# Side-chain changes in a nanobody designed against a Hyphomicrobiales acyl carrier protein

The starting design is a 122-residue nanobody that lies across a largely helical face of its target, an acyl carrier protein from Hyphomicrobiales. All structures and outcomes described here are model predictions, and none comes from experiment.

Target sequence: MTDEDIRRLIAEALRYAAVPHFRDSDVEAAFVAGARDIAVRDLDIDSLASMELCIAIETSTGVSIVPGDLVSIASLGQLVDRVRGG

Starting design: QVQLVETGGGLVQAGGSLRLSCAASGNISRKLAFGWYRQAPGKQRELVAAITRGGRRFYADSVQGRFTISRDNAKNAVYLQMNSLTPEDTAVYFCNARKRREGGPFKMKEYWGQGTQVTVSS

Predicted complex (target, then binder):
């Protein structure tokens, strides 16, 4: 699975979790293309969205990530690394 | 096509307990992640609890310590044990199942039950 594949997976998981300000944004397109990293704090993920995101990632990839782990993941690029390593 | 059927809802006094069950059609529960959602009148549907294929459990803050989700893959079933119920738990409870979609665009397949009413009286 390429890094581009993983970026698309994460973007779909963010869409599924209904993370605000991400869907259909210039930021989404730039992230998927690999042109931009995104700080997790800039996504305004609440506790329900963080659970939905973790469930979506595990369901789609098999990589186990819990909401507590998202606190320690500073950017979507780091999340890509976690999914790749898993 | 996966069908989900909820049972176990009803009327219960505050402080009481109920156990909800959700039976999935077919013998594919090992491939599914399950969740329980609830919707009270005039409110948006919210996630209450979820359990992954590997057995990892998630709970909304409002039910942590009172509710327990579990699964029985041999019976294609998922359960929600609800203890210490309050009137604020009154809602229609929905079973949800998700699986990875293979061979197509990267998306999950998602399935919903019809819901079961839980009413907690004071």
């Amino acid at each position: 699975m390429t890094d581009e594949d993983i970026r698309r997976l994460i973007a779909e998981a963010l869409r599924y979790a209904a993370v605000p300000h991400f869907r259909d944004s210039d930021v989404e397109a730039a992230f998927v293309a690999g042109a931009r990293d995104i700080a997790v704090r800039d996504l305004d993920i609440d506790s329900l969205a963080s659970m939905e995101l973790c469930i979506a990632i595990e369901t789609s990839t098999g990589v186990s990530i819990v909401p507590g782990d998202l606190v320690s993941i500073a950017s979507l690029g780091q999340l890509v690394d976690r999914v790749r390593g898993g | 096509q996966v069908q989900l059927v909820e049972t176990g809802g009803g009327l219960v006094q505050a402080g009481g307990s109920l156990r909800l069950s959700c039976a999935a059609s077919g013998n594919i529960s090992r491939k599914l992640a399950f969740g329980w959602y609830r919707q009270a009148p005039g409110k948006q549907r919210e996630l209450v609890a979820a359990i992954t294929r590997g057995g990892r459990r998630f709970y909304a803050d409002s039910v942590q310590g009172r509710f327990t989700i579990s699964r029985d893959n041999a019976k294609n079933a998922v359960y929600l044990q609800m203890n210490s119920l309050t009137p604020e738990d009154t809602a229609v409870y929905f079973c949800n199942a998700r699986k990875r979609r293979e061979g197509g665009p990267f998306k999950m397949k998602e399935y919903w039950g019809q819901g079961t009413q839980v009413t907690v009286s004071s």

Numbering is sequential along each chain and follows no antibody scheme.

The binder's framework residues Tyr37 and Leu47 meet target Glu52. In CDR2, Ala50 touches target Ile55, Thr52 and Arg56 engage target Glu58, and Phe58 covers a nonpolar patch formed by target Met51, Cys54, Ile55 and Pro67. In CDR3, Arg98 forms a salt bridge with target Glu52 and joins Met108 and Glu110 around target Tyr16, while Arg100 reaches target Ser60 and Phe106 rests against target Leu9.

Each variant is compared with the parent sequence, the best design up to that point. All changes are in the binder.

## 1. p.Arg98Asn and p.Lys99Asn

With p.Arg98Asn and p.Lys99Asn, predicted binding worsens, and the model finds no reliable pose. In the parent, Arg98 pairs with target Glu52, hydrogen-bonds to Tyr16 and lies against Ile55, whereas Lys99 only grazes target Thr59. Short, neutral asparagine cannot form that salt bridge, making position 98 the likelier cause, although the changes are not separated.

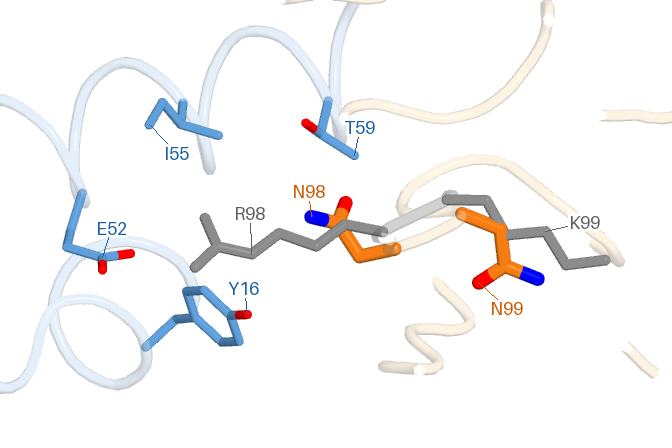
Changes p.Arg98Asn and p.Lys99Asn, overlaid on the parent pose, with old side chains in gray, new ones in orange and target Tyr16, Glu52, Ile55 and Thr59 in blue. Dashes in these pictures mark polar contacts in a single prediction; the text counts only contacts that most of the models share.

## 2. p.Arg56Lys, p.Phe58Leu, p.Arg100Trp and p.Glu110Ala

For p.Arg56Lys, p.Phe58Leu, p.Arg100Trp and p.Glu110Ala together, the model expects binding to fall. The variant's placement is uncertain. The replaced residues supplied a salt bridge to target Glu58, cover for the nonpolar patch, and hydrogen bonds to target Ser64, Ser60 and Tyr16. With so much altered, no single change can be blamed.

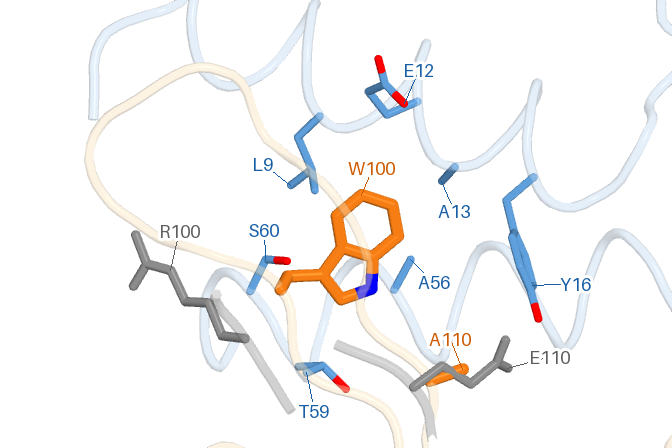
Changes p.Arg100Trp and p.Glu110Ala near target Tyr16, Thr59 and Ser60.

## 3. p.Arg98Leu

The modelled interaction of the p.Arg98Leu variant loses strength against the parent sequence, and no dependable pose emerges. Leucine can mimic arginine's hydrocarbon stem, but can neither pair with target Glu52 nor hydrogen-bond to Tyr16. Because this change stands alone, it suggests that nonpolar contact is not enough here.

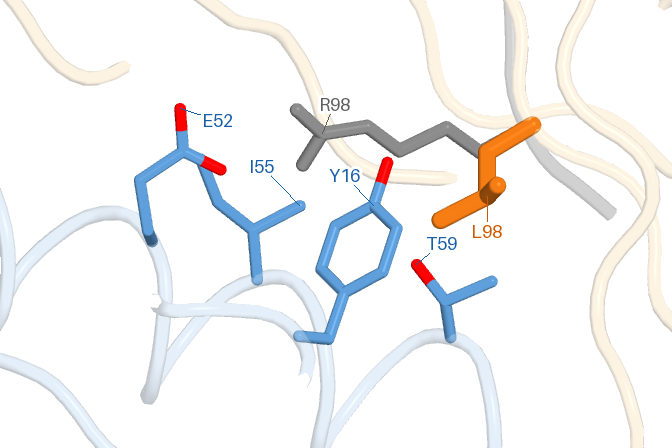
Change p.Arg98Leu, overlaid on the parent pose, with target Tyr16, Glu52, Ile55 and Thr59.

## 4. p.Thr52His, p.Phe58Trp, p.Phe106Tyr and p.Glu110Ile

Think of p.Thr52His, p.Phe58Trp, p.Phe106Tyr and p.Glu110Ile as a predicted downgrade to binding. The model cannot settle on a complex. Larger rings replace Thr52, which hydrogen-bonded to target Glu58, and Phe58, so CDR2 may be crowded. The contact of Phe106 with target Leu9 may also shift, and isoleucine cannot make Glu110's hydrogen bond to target Tyr16.

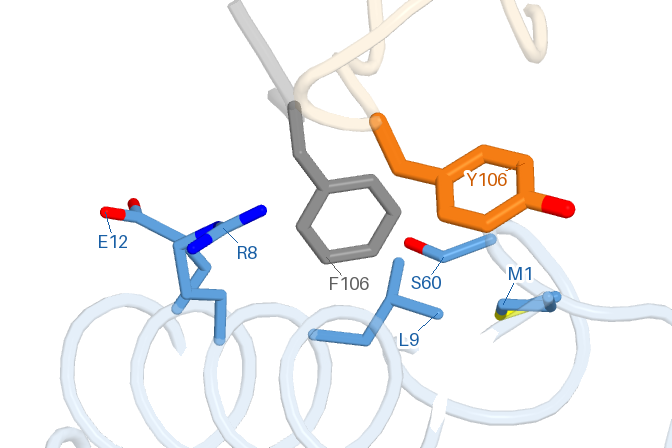
Change p.Phe106Tyr, overlaid on the parent pose, near target Arg8, Leu9 and Glu12.

## 5. p.Ala33Leu, p.Tyr59Leu, p.Arg100Met and p.Phe106Leu

Where p.Ala33Leu, p.Tyr59Leu, p.Arg100Met and p.Phe106Leu are made, predicted affinity slips, leaving the pose unresolved. Binder Ala33 and Tyr59 only brushed target Thr59 and Met51, respectively. Methionine lacks the donor that Arg100 offered the backbone of target Ser60, and Leu106 presents less surface than the ring that met target Leu9. The contacts do not identify the cause.

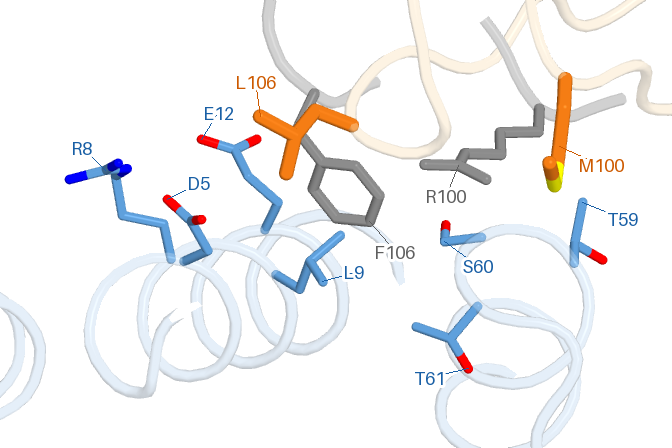
Changes p.Phe106Leu and p.Arg100Met, overlaid on the parent pose, near target Leu9, Glu12 and Ser60.

## 6. p.Phe58Tyr and p.Phe106Tyr

With p.Phe58Tyr and p.Phe106Tyr, predicted binding holds at about the same level. Binder Tyr58 covers target Met51, Cys54, Ile55 and Pro67 just as phenylalanine did, while the ring at 106 moves from target Leu9 to Arg8. The added hydroxyls appear tolerated but find no hydrogen-bond partner on the target. The parent sequence is retained.

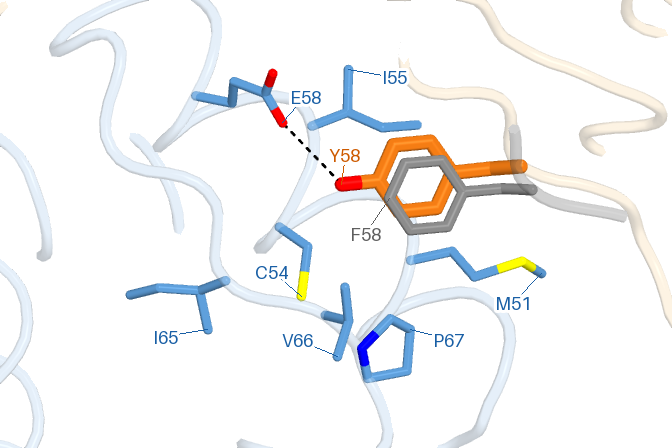
Change p.Phe58Tyr beside target Met51, Cys54, Ile55 and Pro67.

## 7. p.Phe58Lys

For p.Phe58Lys, the model expects binding to fall, and it offers no trustworthy pose. Lysine brings a charge to the patch around target Met51, Cys54, Ile55 and Pro67, none of which can compensate for stripping it of water. This position probably needs a largely nonpolar side chain.

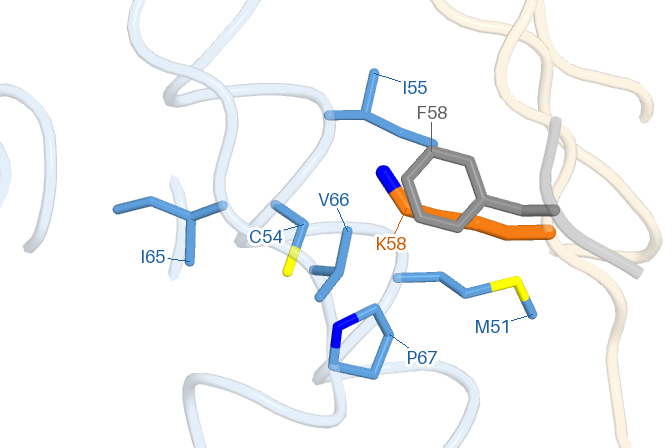
Change p.Phe58Lys with target Met51, Cys54, Ile55 and Pro67.

## 8. p.Tyr59Ser and p.Arg98Ser

The variant carrying p.Tyr59Ser and p.Arg98Ser loses predicted strength against the parent sequence and cannot be placed reliably. Binder Tyr59 had only marginal contact with target Met51. Serine at 98 has neither the charge to pair with target Glu52 nor arginine's reach toward Ile55, so the loss is consistent with variants 1 and 3.

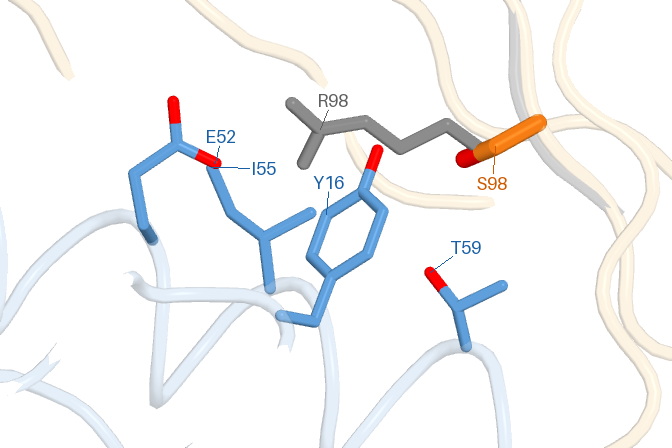
Change p.Arg98Ser, overlaid on the parent pose, with target Tyr16, Glu52, Ile55 and Thr59.

## 9. p.Arg100Tyr and p.Phe106Ile

Together, p.Arg100Tyr and p.Phe106Ile amount to a predicted downgrade, with no well-defined complex. A broad, rigid ring replaces the flexible arginine that reached the backbone of target Ser60, and a branched side chain replaces the ring against target Leu9. Either could disturb how CDR3 lies.

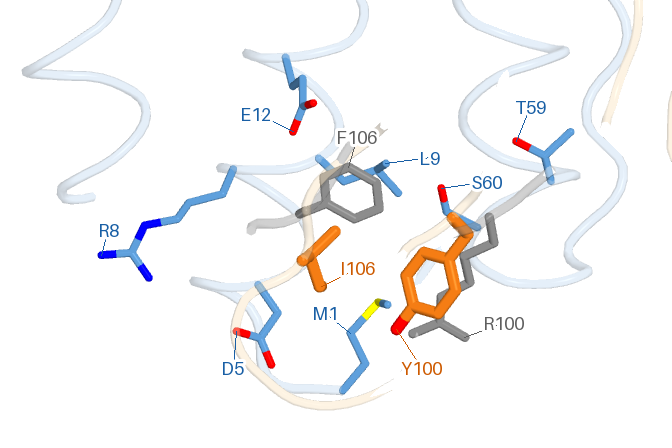
Changes p.Phe106Ile and p.Arg100Tyr near target Leu9, Glu12, Thr59 and Ser60.

## 10. p.Arg100Phe and p.Phe106Ile

Where p.Arg100Phe and p.Phe106Ile are made, computed affinity slips and the pose is in doubt. The same contacts with target Ser60 and Leu9 are at stake as in variant 9. Omitting the hydroxyl does not rescue the design, which points to the ring at 100, the shared Ile106, or both.

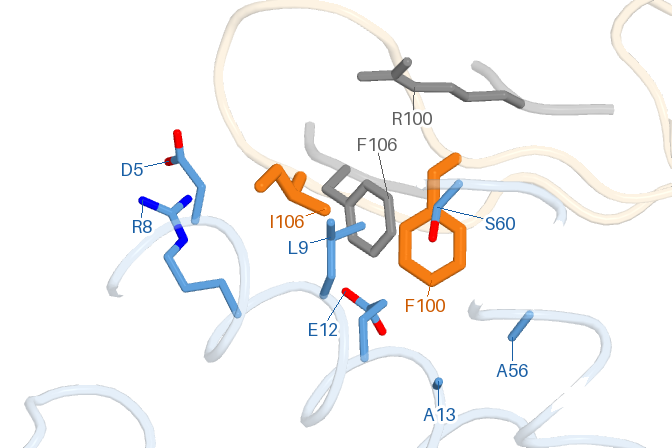
Changes p.Arg100Phe and p.Phe106Ile near target Leu9, Glu12 and Ser60.

## 11. p.Thr52Leu and p.Arg56Glu

With p.Thr52Leu and p.Arg56Glu, predicted binding improves. Leu52 gives up threonine's hydrogen bond to target Glu58 but rests against both that residue and Ile55. Binder Glu56 stays against target Val66, losing arginine's salt bridge to Glu58 and hydrogen bond to Ser64. Meanwhile, the backbone of binder Arg53 and Gly54 gains hydrogen bonds to target Glu58.

The loop seems to have reseated, holding the carboxylate with its main chain while burying more of target Ile55. Neither change can be credited alone, and both pass into the new parent sequence.

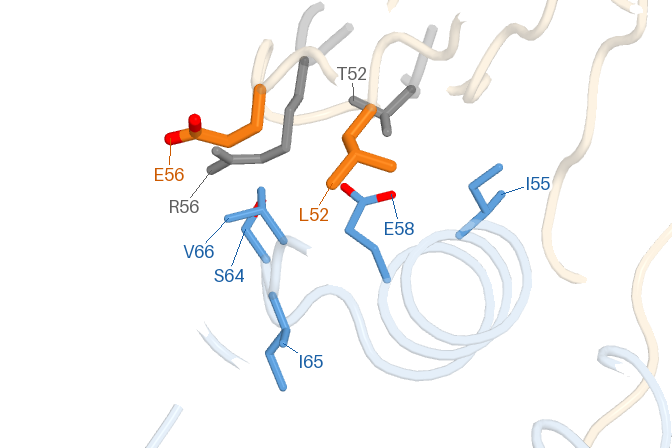
Changes p.Arg56Glu and p.Thr52Leu with target Ile55, Glu58, Ser64 and Val66.

## 12. p.Glu110Trp

For p.Glu110Trp, the model expects binding to fall sharply, and no reliable pose remains. In this parent, Glu110 hydrogen-bonds to target Tyr16. Tryptophan removes the carboxylate and adds a large ring that the surrounding CDR3 may not accommodate, although the contacts alone do not explain so large a drop.

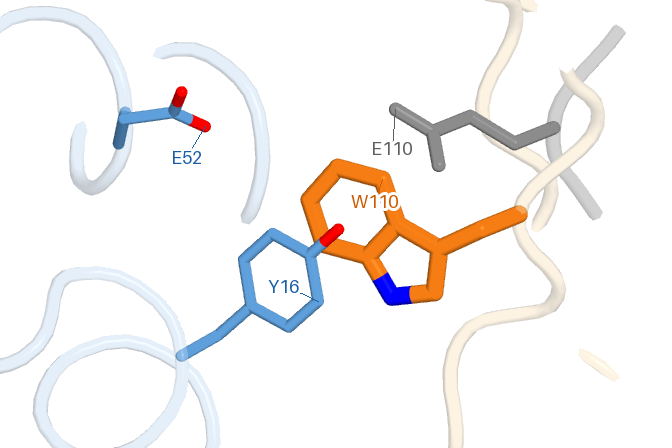
Change p.Glu110Trp with target Tyr16 and Glu52.

## 13. p.Leu52Trp, p.Arg53Leu, p.Arg100Phe and p.Phe106Leu

The variant combining p.Leu52Trp, p.Arg53Leu, p.Arg100Phe and p.Phe106Leu loses much of the parent's predicted strength, and its placement is unresolved. Tryptophan may be too large for Leu52's place between target Ile55 and Glu58, disturbing the adjacent backbone bond from binder residue 53. The CDR3 contacts with target Ser60 and Leu9 are also at risk, so the cause is ambiguous.

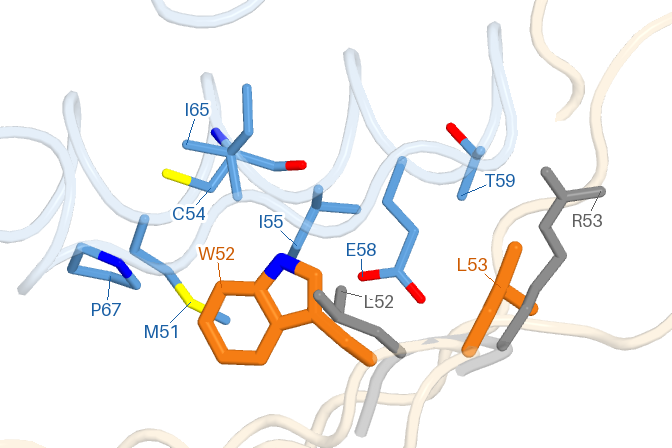
Changes p.Leu52Trp and p.Arg53Leu near target Cys54, Ile55, Glu58 and Thr59.

## 14. p.Leu52Tyr

Think of p.Leu52Tyr as a predicted downgrade to binding. Tyr52 keeps leucine's contacts with target Ile55 and Glu58, touches Cys54, and hydrogen-bonds to the backbone of Cys54 and Ile65. Binder Arg98 gains contact with target Thr59, but Phe58 loses target Cys54. These mostly added contacts do not explain the decline; the ring may crowd its neighbor, or its hydroxyl may be costly to bury.

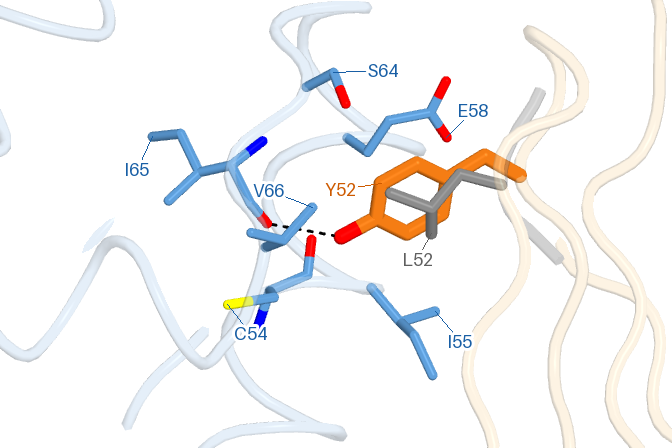
Change p.Leu52Tyr with target Cys54, Ile55, Glu58 and Ile65.

## 15. p.Arg100Tyr

Where p.Arg100Tyr is made alone, predicted affinity drops steeply and the model cannot place the binder with confidence. Arg100 lay against target Ser60 and hydrogen-bonded to its backbone. A bulky ring may fit poorly at this end of the target helix, which would also agree with the losses in variants 2, 9, 10 and 13.

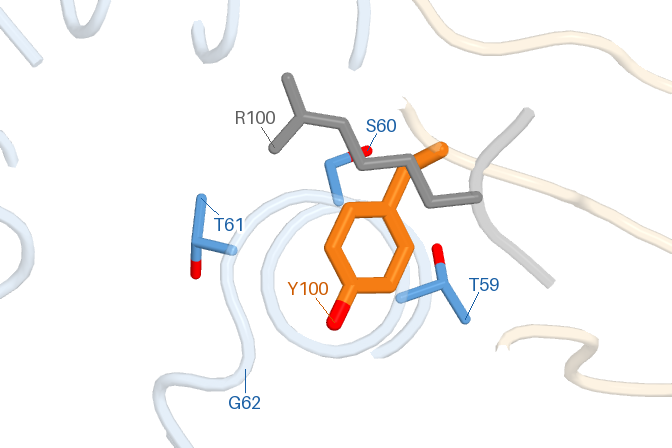
Change p.Arg100Tyr with target Thr59, Ser60, Thr61 and Gly62.

## 16. p.Phe58Leu, p.Arg100Pro, p.Phe106Gly and p.Met108Leu

With p.Phe58Leu, p.Arg100Pro, p.Phe106Gly and p.Met108Leu, predicted binding improves greatly. Leu58 releases target Cys54 but keeps Met51, Ile55, Val66 and Pro67. Pro100 trades the Ser60 contacts for one with target Thr59, and Gly106 only skims target Leu9, Glu12 and Ser60. Leu108 retains methionine's contacts with target Tyr16, Ala56 and Thr59 and adds Ser60. Elsewhere, binder Pro105 reaches target Asp5, and Arg53 meets target Thr59 and hydrogen-bonds to its backbone.

Smaller side chains, with proline restricting the backbone and glycine permitting a tight turn, may let CDR3 settle closer. The hydrogen bond to target Ser60 is evidently dispensable here. No change is isolated, and all four enter the parent sequence.

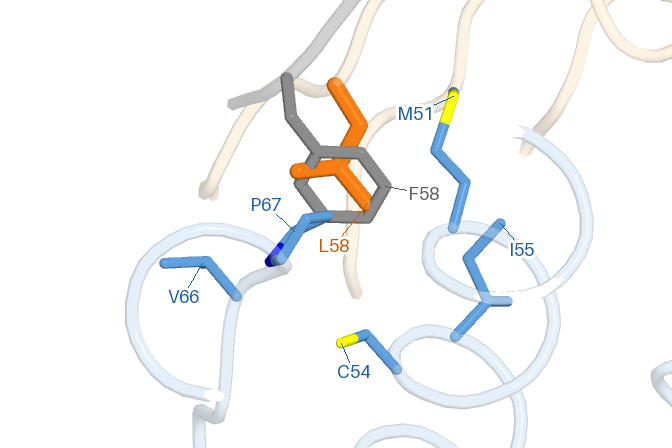
Change p.Phe58Leu with target Met51, Cys54, Ile55, Val66 and Pro67.

## 17. p.Leu52Pro, p.Arg98His, p.Gly106Asn and p.Lys107Arg

For p.Leu52Pro, p.Arg98His, p.Gly106Asn and p.Lys107Arg, the model expects binding to fall sharply and yields no dependable complex. Proline may distort CDR2 beside target Ile55 and Glu58, and short, mostly neutral histidine is a poor substitute in the salt bridge to target Glu52. Asn106 removes glycine's freedom, while Arg107 keeps the charge with which lysine paired with target Glu12. Their separate effects are unknown.

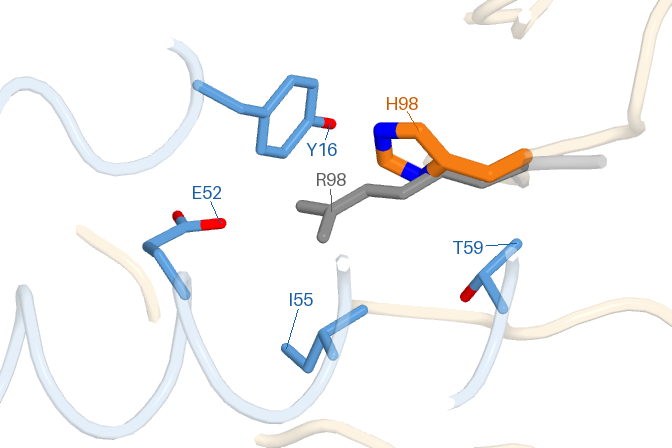
Change p.Arg98His, overlaid on the parent pose, with target Tyr16, Glu52, Ile55 and Thr59.

## 18. p.Ala50Pro, p.Leu52Phe, p.Leu58Ile and p.Arg98Ile

The variant with p.Ala50Pro, p.Leu52Phe, p.Leu58Ile and p.Arg98Ile loses much predicted strength against the parent sequence, and its pose is uncertain. Every replaced residue touched target Ile55. The substitutes are nonpolar but differently shaped, so they may spoil the fit around it, and Ile98 cannot form the salt bridge to target Glu52.

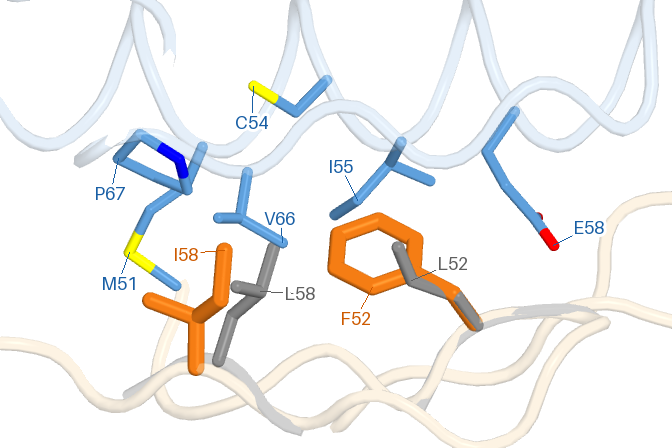
Changes p.Leu52Phe and p.Leu58Ile, overlaid on the parent pose, near target Met51, Ile55, Glu58 and Pro67.

## 19. p.Glu110Trp

On the current parent, p.Glu110Trp is a predicted upgrade to binding, and it is kept. Trp110 lies against target Tyr16 without glutamate's hydrogen bond. Binder Arg98 withdraws from Tyr16, the backbone of Leu108 now hydrogen-bonds to it, and Arg53 gains contact with target Glu58.

The same change was strongly unfavorable in variant 12. The two parents differ only by the changes of variant 16, which presumably position the loop so that the indole fits and Tyr16 finds another polar partner.

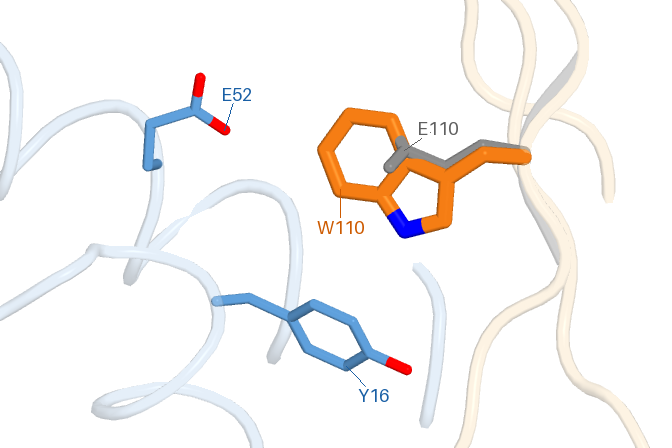
Change p.Glu110Trp beside target Tyr16 and Glu52.

## The final design and what the target favors

Variant 19 is the best design overall, with a confidently modelled interface and predicted binding far better than at the start. It carries p.Thr52Leu, p.Arg56Glu, p.Phe58Leu, p.Arg100Pro, p.Phe106Gly, p.Met108Leu and p.Glu110Trp.

Final design: QVQLVETGGGLVQAGGSLRLSCAASGNISRKLAFGWYRQAPGKQRELVAAILRGGERLYADSVQGRFTISRDNAKNAVYLQMNSLTPEDTAVYFCNARKPREGGPGKLKWYWGQGTQVTVSS

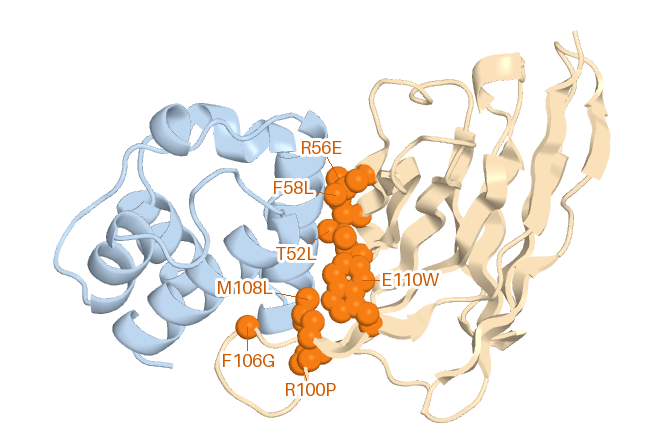
The whole final complex, with the target in pale blue, the binder in pale orange and side chains that differ from the start as orange spheres.

The predictions favor a binder that covers the target's nonpolar surface while satisfying the acidic residues around it. Target Glu52 takes a salt bridge from Arg98 and a hydrogen bond from Tyr37; every variant replacing Arg98 fares worse, although only leucine is tested alone. Target Glu58 is held by the backbone of binder Arg53 and Gly54, and target Glu12 by Lys107.

Target Ile55 suits small to medium nonpolar side chains, such as binder Ala50 and Leu52, and target Val66 and Pro67 suit an uncharged one such as Leu58. A compact CDR3 is favored, with Pro100 against target Thr59, Pro105 against target Asp5, Arg8 and Leu9, Gly106 beside it, and Leu108 against target Tyr16, Ala56 and Thr59. Tyr16 also favors tryptophan at binder position 110, but only in the background set by variant 16.

In the binder, the predictions argue against losing Arg98, placing lysine at 58, or putting aromatic rings at 52 or 100, even when a ring adds contacts.